# Tuning a nanobody against a DUF6961 family protein

The target is a DUF6961 family protein from Blastomonas, possibly one domain of it: MTDEQHLWACVLAVEKRYGAGAPLHVADRIGTLAHEGDANGVAMWQAIAVRLDRLRRGDAPSNDAIKETVFN

The starting binder is a nanobody: EVKLVESGGGLVQPGGSLRLSCAASGSISLFWRVGWYRQTPGKQRDLVADISFSGRTNYGDSVKGRFTISRDNTKNTVYLQMNSLKPEDTAVYYCYGEDVVDIEYWGQGTQVTVSS

Structure prediction before any mutation:
């Protein structure tokens, strides 16, 4: 599984679980990791945040493309 | 439901080595962090090591330089290589995972005993 495929799988899971609350969940995780000094964790969750924003604006890949990415 | 199962524990002499394995019965693709905690009777569980899905590792101070965590996503397995073992490393070792939606998964534990 590529890093891109993995990130999109995470984005879909977060969106499915939290719906409208997904941006808050991501922001809370970033804040916690920043407070702990986990720069790599912050970077990973920022990458999730960017893709979540794209998904919610309708700029994300189609569901079929995302499914192929997740299940590869 | 994902289940975590530890193996590789046992009795070893001081200075020896063990390799712990944690096998997942389901996909760990959504786990953003997996790793190991350990516990002695009457004490709280302490972080031993964890590894993120990006490969970033984190170690407890008492095991840095002696233990190495690694992850094999093709086998849904996490490994802990424990070298230069000391009696103080004696504990039950638990596999632990956390997914991106804050669900925590714990294994049943495997005993590691370091004694002459």

The site is mostly helical. It combines greasy side chains, including the target's Cys10, Val14, Met44 and Trp45, with charged ones, including Arg17, Arg29, Glu36 and Asp38. All three of the nanobody's binding loops (CDR1, CDR2 and CDR3) touch the target. Numbering runs sequentially along each chain and follows no antibody scheme.

Every complex here is a computer model, and every outcome a prediction rather than a measurement. Each variant is built on the running best and compared with it.

## 1. Positions 32 and 102

The binder's Trp32, in CDR1, rests against the target's Arg29, Leu33 and Trp45, while Asp102, in CDR3, forms a salt bridge with that arginine. Do phenylalanine in place of Trp32 and glutamate in place of Asp102 improve binding?

No, the prediction is a regression. The variant has no reliable modelled pose, so neither mutation can be singled out. The starting design remains the running best.

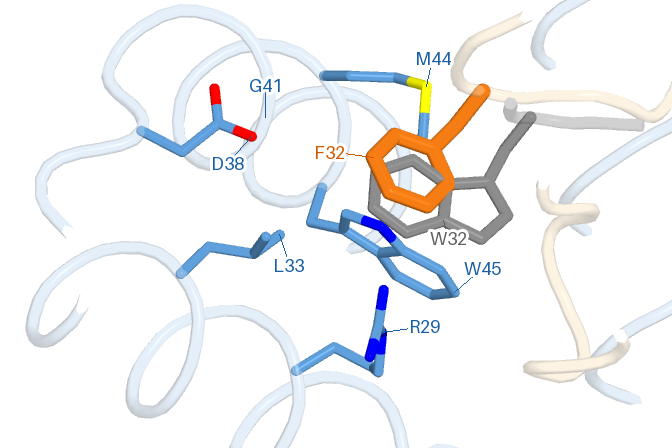
Phenylalanine in place of Trp32 near the target's Arg29, Leu33 and Trp45, with the old side chain gray, the new one orange and target residues blue. Here and below, any dashes link polar atoms that lie close in one sampled model; the discussion ignores those that don't recur across predictions.

## 2. Positions 33 and 99

The binder's Arg33 pairs with the target's Asp38, and its Asp99 has no lasting contact. With isoleucine in place of Arg33 and arginine in place of Asp99, would you call the binder stronger or weaker?

Weaker, by prediction, and both mutations are dropped. No convincing complex emerges. Isoleucine cannot keep the salt bridge, which may matter, though the charge reversal at 99 could also be responsible.

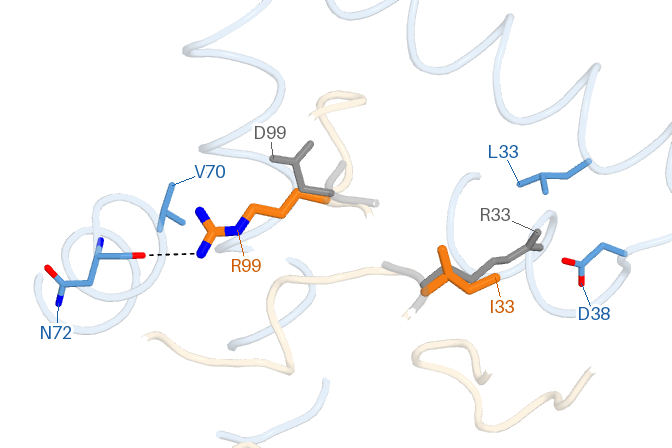
Isoleucine in place of Arg33 and arginine in place of Asp99, with the target's Leu33, Asp38, Val70 and Asn72.

## 3. Position 54

The binder's Ser54, in CDR2, makes no consistent contact with the target. Is binding preserved with alanine in place of Ser54?

Yes, predicted binding is essentially preserved. Alanine finds no partner either, suggesting that the hydroxyl does little in this pose. With nothing to choose between them, serine stays.

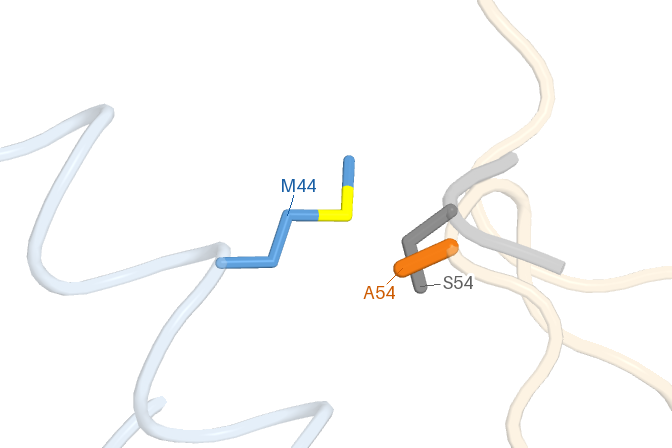
Alanine in place of Ser54, with the target's Met44.

## 4. Positions 29 and 32

The binder's Ser29 touches the target's Met1 and makes a backbone hydrogen bond to His6, while Trp32 lies against the target's Arg29, Leu33 and Trp45. How do threonine in place of Ser29 and lysine in place of Trp32 affect recognition?

Predicted recognition suffers, and the pair is set aside. The pose is too uncertain to read. Lysine's positive charge near the target's Arg29 is a plausible but unproven cause.

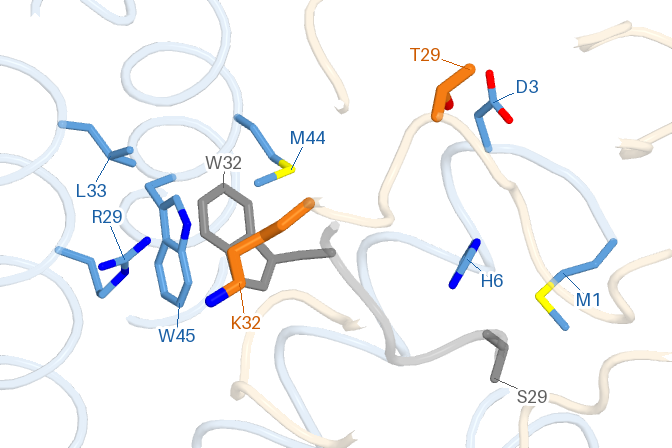
Threonine in place of Ser29 and lysine in place of Trp32, with the target's Met1, His6, Arg29, Leu33 and Trp45.

## 5. Position 100

The binder's Val100, in CDR3, nestles against the target's Cys10, Val14 and Trp45, with a backbone hydrogen bond to His25. What happens if we go with phenylalanine in place of Val100?

Predicted binding improves greatly, making this the running best. The ring keeps Cys10, Trp45 and the backbone bond, and trades Val14 for the target's His6, Met44 and Ile48. It probably fills a hydrophobic pocket that valine only partly occupies. Meanwhile, the binder's Ser54 gains contacts with the target's Asp38 and Asn40.

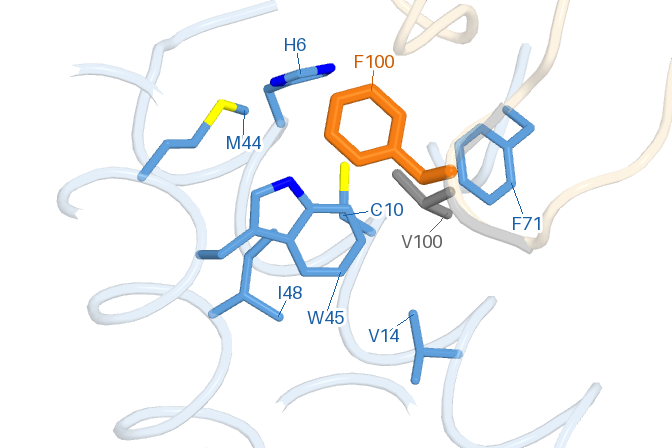
Phenylalanine in place of Val100, with the target's His6, Cys10, Val14, Met44, Trp45 and Ile48.

## 6. Position 56

The binder's Arg56, in CDR2, now hydrogen-bonds to the backbone of the target's Glu36 and leans on Asp38. Could phenylalanine in place of Arg56 cost the binder some grip?

No, the predicted grip tightens, and the mutation is carried forward. The hydrogen bond goes, but the ring lies against the target's Gly37 and Asp38. Glycine leaves the backbone exposed, which may suit a flat aromatic face.

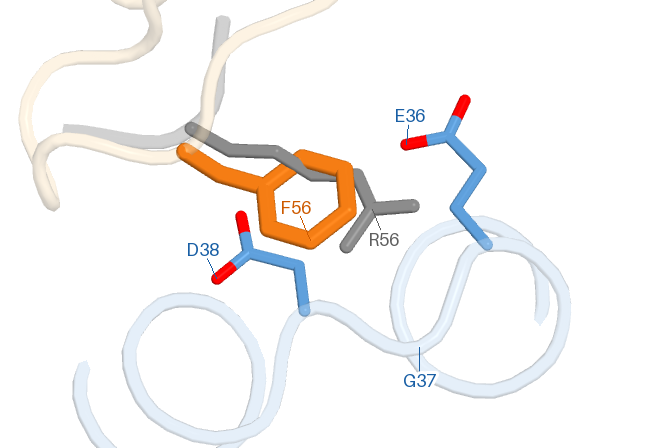
Phenylalanine in place of Arg56, with the target's Glu36, Gly37 and Asp38.

## 7. Positions 52 and 101

The binder's Ser52 only grazes the target's Asp38. Its Val101 sits against the target's Ala13, Val14, Arg17 and Tyr18, with a backbone hydrogen bond to the tyrosine. Do lysine in place of Ser52 and threonine in place of Val101 improve binding?

Yes, an improvement is predicted, and both join the running best. Lysine lies along the target's Leu33 and forms a salt bridge with Glu36, which the binder's Arg33 gives up. Threonine, shaped much like valine, keeps most of the packing and adds a backbone hydrogen bond to Arg17. Either could supply the gain.

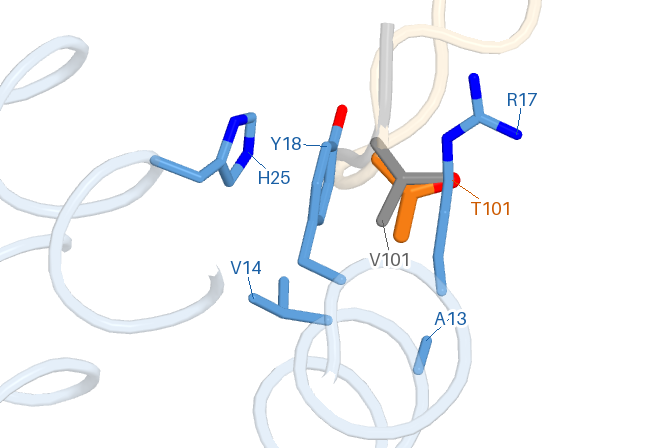
Threonine in place of Val101, with the target's Ala13, Val14, Arg17, Tyr18 and His25.

## 8. Positions 53 and 100

The binder's Phe53 touches the target's His6 and Met44, and Phe100 occupies the neighbouring pocket. With aspartate in place of Phe53 and glutamate in place of Phe100, is the binder stronger or weaker?

Much weaker in the model, so both rings stay. Aspartate hydrogen-bonds to His6 and glutamate pairs with the target's Arg29, but position 100 loses His6, Met44 and Ile48, and the binder's Glu98 loses its own bridge to Arg29. The new polar contacts probably cannot repay putting charges on a greasy surface.

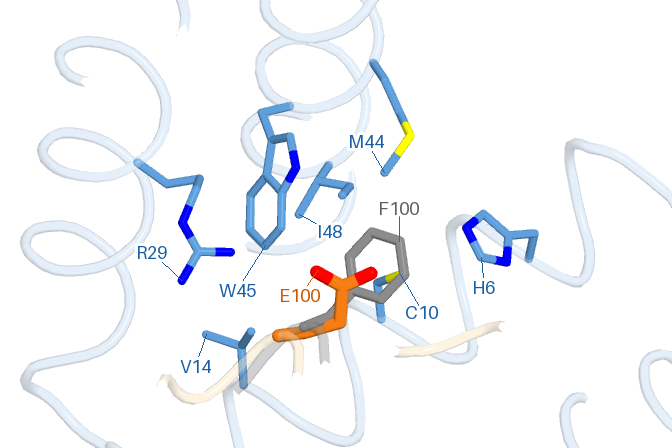
Glutamate in place of Phe100, with the target's His6, Cys10, Arg29, Met44, Trp45 and Ile48.

## 9. Positions 56 and 99

The binder's Phe56 covers the target's Gly37 and Asp38, while Asp99 just brushes the target's Arg29. Is binding preserved with isoleucine in place of Phe56 and serine in place of Asp99?

No, predicted binding is sharply reduced, and neither is kept. Isoleucine reaches Asp38 but not Gly37, and serine remains marginal. The loss of the flat ring may be the cost, or the loss of a negative charge near the arginine.

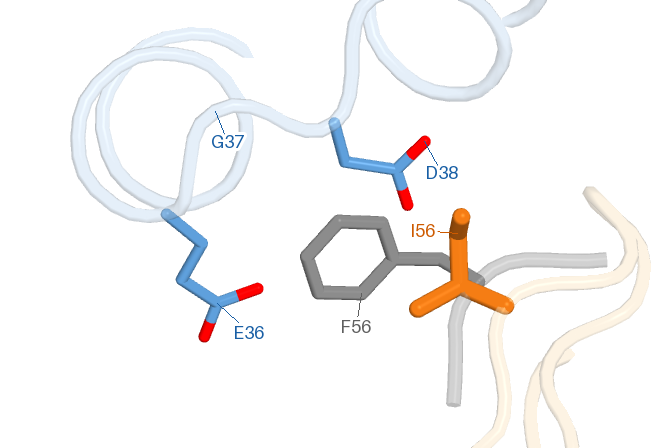
Isoleucine in place of Phe56, with the target's Glu36, Gly37 and Asp38.

## 10. Positions 54 and 56

The binder's Ser54 hydrogen-bonds to the target's Asp38 and touches Asn40, close to where Phe56 meets Gly37 and Asp38. What do phenylalanine in place of Ser54 and isoleucine in place of Phe56 do to recognition?

Recognition suffers badly in the prediction, and the running best stands. The new ring meets the target's Leu7 and Met44, isoleucine moves to Asn40, and the binder's Lys52 loses both its partners. Together the mutations seem to pull CDR2 off the target's acidic patch.

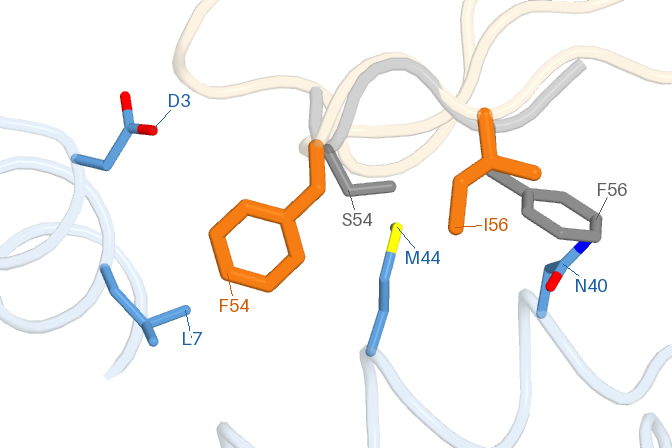
Phenylalanine in place of Ser54 and isoleucine in place of Phe56 near the target's Leu7, Asn40 and Met44, with the old binder laid onto the new pose.

## 11. Position 103

The binder's Ile103, in CDR3, makes only glancing contact with the target's Arg17. What happens with threonine in place of Ile103?

Not much: predicted binding is roughly unchanged, so isoleucine stays. Threonine hydrogen-bonds to Arg17, but the binder's Thr101 loses its backbone bond to that residue. The two changes may cancel.

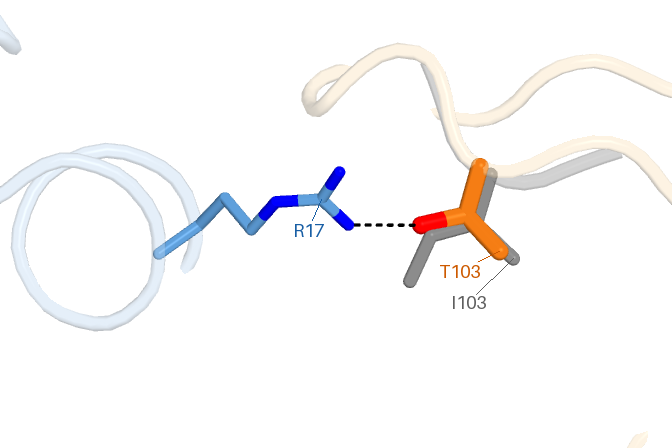
Threonine in place of Ile103, with the target's Arg17.

## 12. Positions 100 and 101

The binder's Phe100 fills the pocket around the target's Cys10 and Trp45, and Thr101 makes backbone hydrogen bonds to Arg17 and Tyr18. Could proline in place of Phe100 and leucine in place of Thr101 cost some grip?

Yes, the modelled grip loosens, and both are discarded. Proline misses the target's His6, Met44 and Ile48, and leucine makes neither backbone bond. The pose shifts, bringing the binder's Arg33 near the like-charged target Arg29. A poorer CDR3 fit probably unsettles the other loops.

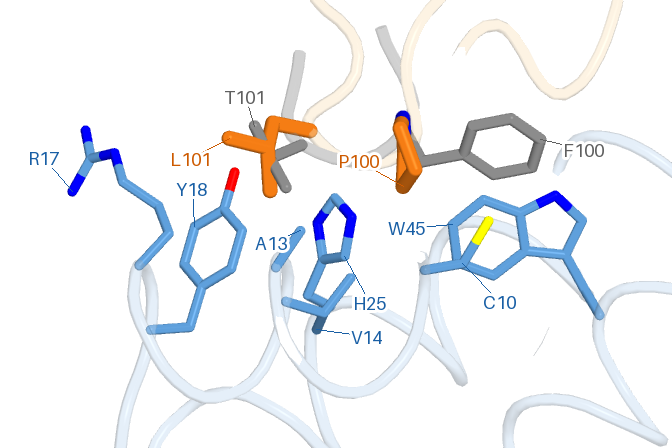
Proline in place of Phe100 and leucine in place of Thr101, with the target's Cys10, Val14, Arg17, Tyr18 and Trp45.

## 13. Positions 29 and 32

The binder's Ser29 makes a backbone hydrogen bond to the target's His6, and Trp32 contacts the target's Arg29, Leu33, Gly41 and Trp45. Do threonine in place of Ser29 and glutamine in place of Trp32 improve binding?

Yes, they are predicted to, and this becomes the running best. Threonine keeps the backbone bond, while glutamine only skims Arg29 and Trp45. The binder's Asp102 gains the target's His25, and Phe100 loses Ile48. These contacts don't explain the gain. Variant 4 shared the threonine, which hints that glutamine suits position 32 better than lysine, though the surrounding binder has since changed.

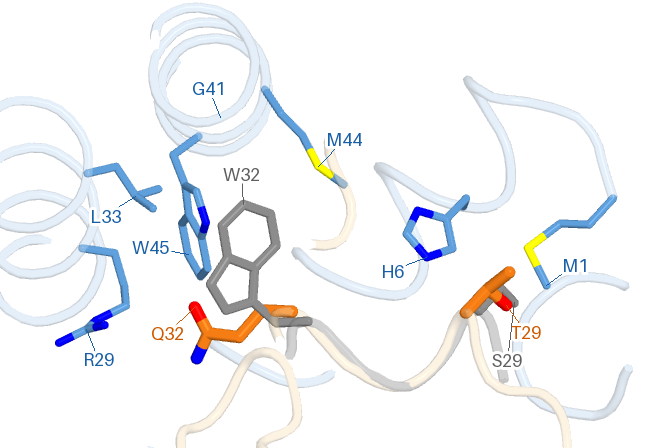
Threonine in place of Ser29 and glutamine in place of Trp32, with the target's His6, Arg29, Leu33, Gly41 and Trp45.

## 14. Position 100

The binder's Phe100 now contacts the target's His6, Cys10, Met44 and Trp45. Would methionine in place of Phe100 make a stronger or weaker binder?

A far weaker one is predicted, so phenylalanine remains. Methionine retains every partner here except His6. Being hydrophobic is apparently not enough, and the pocket seems to reward a broad, rigid ring over a flexible chain.

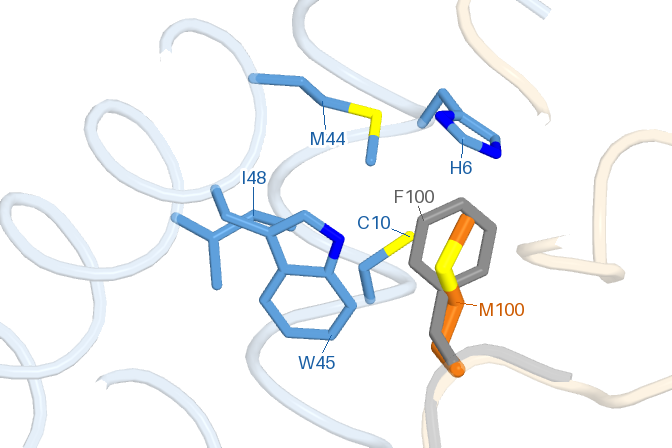
Methionine in place of Phe100, with the target's His6, Cys10, Met44, Trp45 and Ile48.

## 15. Positions 29 and 100

The binder's Thr29 holds the target's His6 through a backbone bond, and Phe100 touches that histidine from within the pocket. Is binding preserved with valine in place of Thr29 and leucine in place of Phe100?

No, it falls steeply in the prediction, and neither mutation survives. There is no trustworthy pose to inspect. The result fits a preference for a ring at 100, but valine may contribute too.

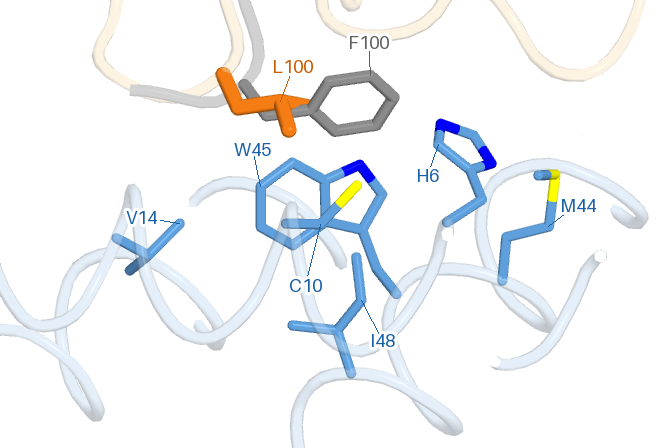
Leucine in place of Phe100, with the target's His6, Cys10, Met44 and Trp45.

## 16. Position 101

The binder's Thr101 rests on the target's Ala13, Val14 and Arg17, with a backbone hydrogen bond to Tyr18. How does glutamate in place of Thr101 affect recognition?

Predicted recognition suffers greatly, and threonine is retained. Glutamate forms a salt bridge with Arg17, hydrogen-bonds to Tyr18 and His25, and touches Trp45. But it leaves Ala13 and Val14, the pose shifts, and the binder's Lys52 loses the target's Leu33 and Glu36. Satisfying the long, charged side chain appears to displace better contacts.

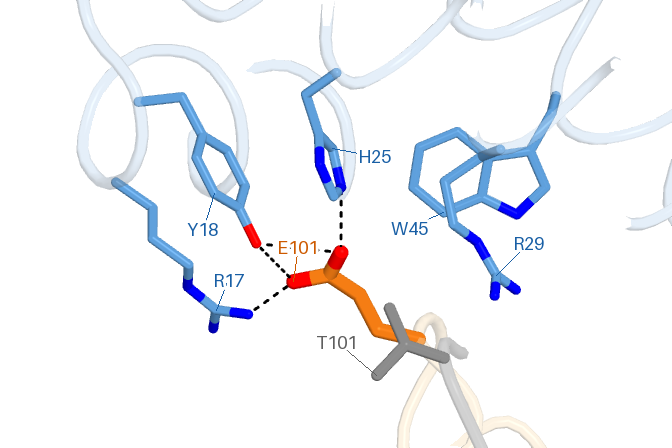
Glutamate in place of Thr101 near the target's Arg17, Tyr18, His25 and Trp45, with the old binder laid onto the new pose.

## 17. Position 54

The binder's Ser54 still hydrogen-bonds to the target's Asp38 and touches Asn40. What happens if we go with isoleucine in place of Ser54?

Predicted binding gets much weaker, so serine stays. The model settles on no dependable pose. Isoleucine lacks the hydroxyl and probably crowds this polar spot. Alanine's tolerance earlier, before these contacts formed, is consistent with size mattering.

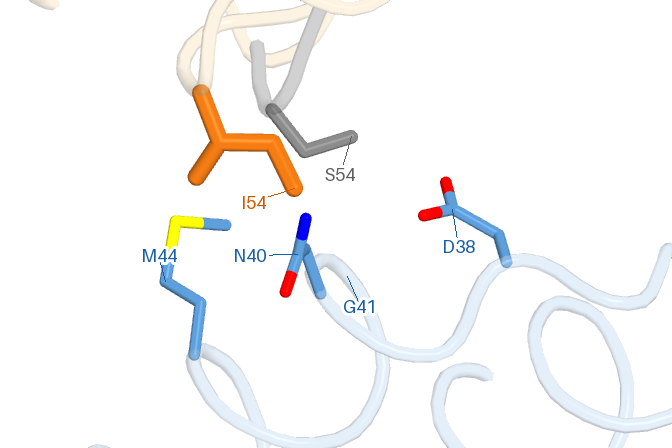
Isoleucine in place of Ser54, with the target's Asp38, Asn40, Gly41 and Met44.

## 18. Positions 52 and 103

The binder's Lys52 lies along the target's Leu33 and pairs with Glu36, while Ile103 now rests on Arg17. Could arginine in place of Lys52 and proline in place of Ile103 cost some grip?

Yes, the predicted grip loosens drastically, and both are rejected. Without a credible pose, the cause is unclear. Arginine keeps the charge but is bulkier, and proline may distort the CDR3 backbone.

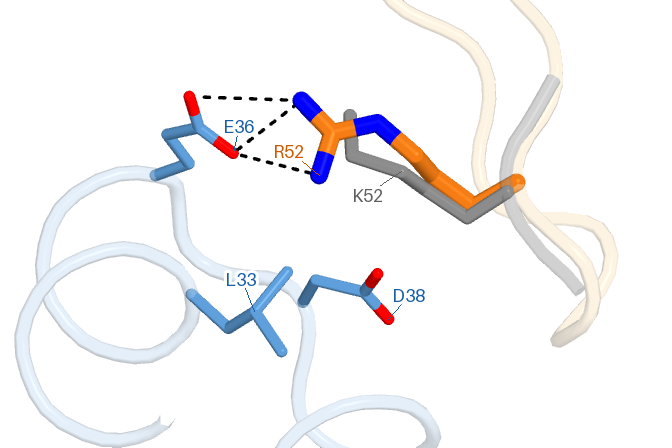
Arginine in place of Lys52, with the target's Leu33, Glu36 and Asp38.

## 19. Positions 53 and 100

The binder's Phe53 and Phe100 both touch the target's His6 and Met44, and Phe100 also meets Cys10 and Trp45. Do leucine in place of Phe53 and isoleucine in place of Phe100 improve binding?

No, a regression is predicted, and the running best holds. Leucine keeps both of its predecessor's partners, whereas isoleucine loses His6 and Met44. That points to an underfilled pocket, although the two mutations are not separated.

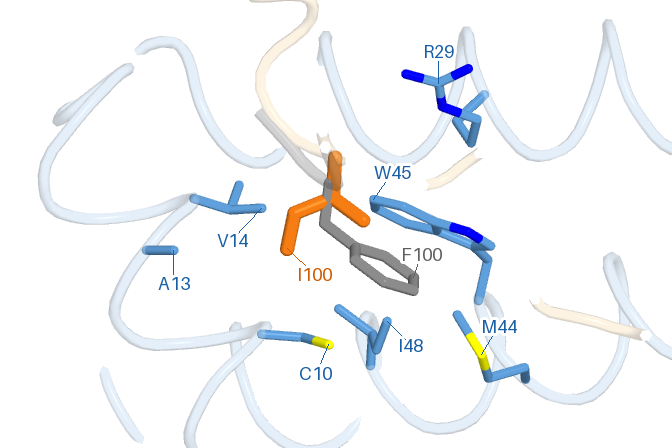
Isoleucine in place of Phe100, with the target's Cys10, Val14, Met44 and Trp45.

## The best design

Variant 13 is the best overall, with a confidently modelled interface and far better predicted binding than the start. It carries Thr29, Gln32, Lys52, Phe56, Phe100 and Thr101.

Its sequence is: EVKLVESGGGLVQPGGSLRLSCAASGSITLFQRVGWYRQTPGKQRDLVADIKFSGFTNYGDSVKGRFTISRDNTKNTVYLQMNSLKPEDTAVYYCYGEDFTDIEYWGQGTQVTVSS

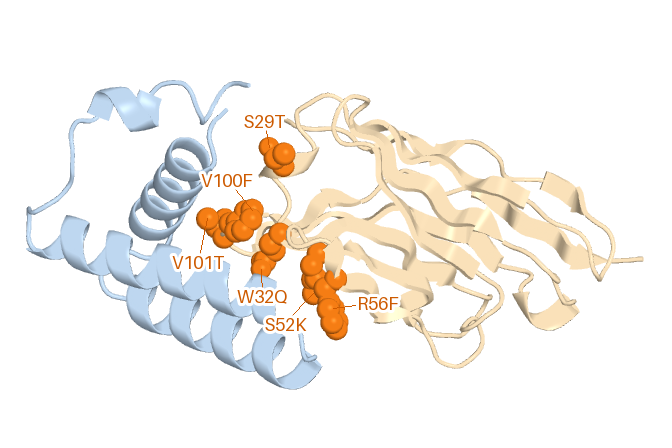
The whole final complex, with the target pale blue, the binder pale orange and side chains that differ from the start as orange spheres.

## What this target wants from a binder

Above all, the predictions favor an aromatic ring at binder position 100, set among the target's His6, Cys10, Met44 and Trp45. Phenylalanine far outperforms valine and methionine in direct comparisons. Next door, they favor a compact residue such as Thr101, with a backbone bond to the target's Tyr18. The binder's Asp102 completes this side by pairing with the target's Arg29.

In CDR2, the favored arrangement has Lys52 reaching the target's Glu36, Phe53 against His6 and Met44, a small Ser54 bonded to Asp38, and a flat Phe56 over Gly37. The evidence for positions 52 and 53 comes only from paired mutations. In CDR1, Thr29 supplies a backbone bond to the target's His6, and position 32 need not be aromatic.

The predictions argue against replacing the ring at binder position 100, adding bulk at 54, or putting glutamate at 101. On this target, a new salt bridge looks like a poor trade when it costs hydrophobic packing or pulls the other loops out of place.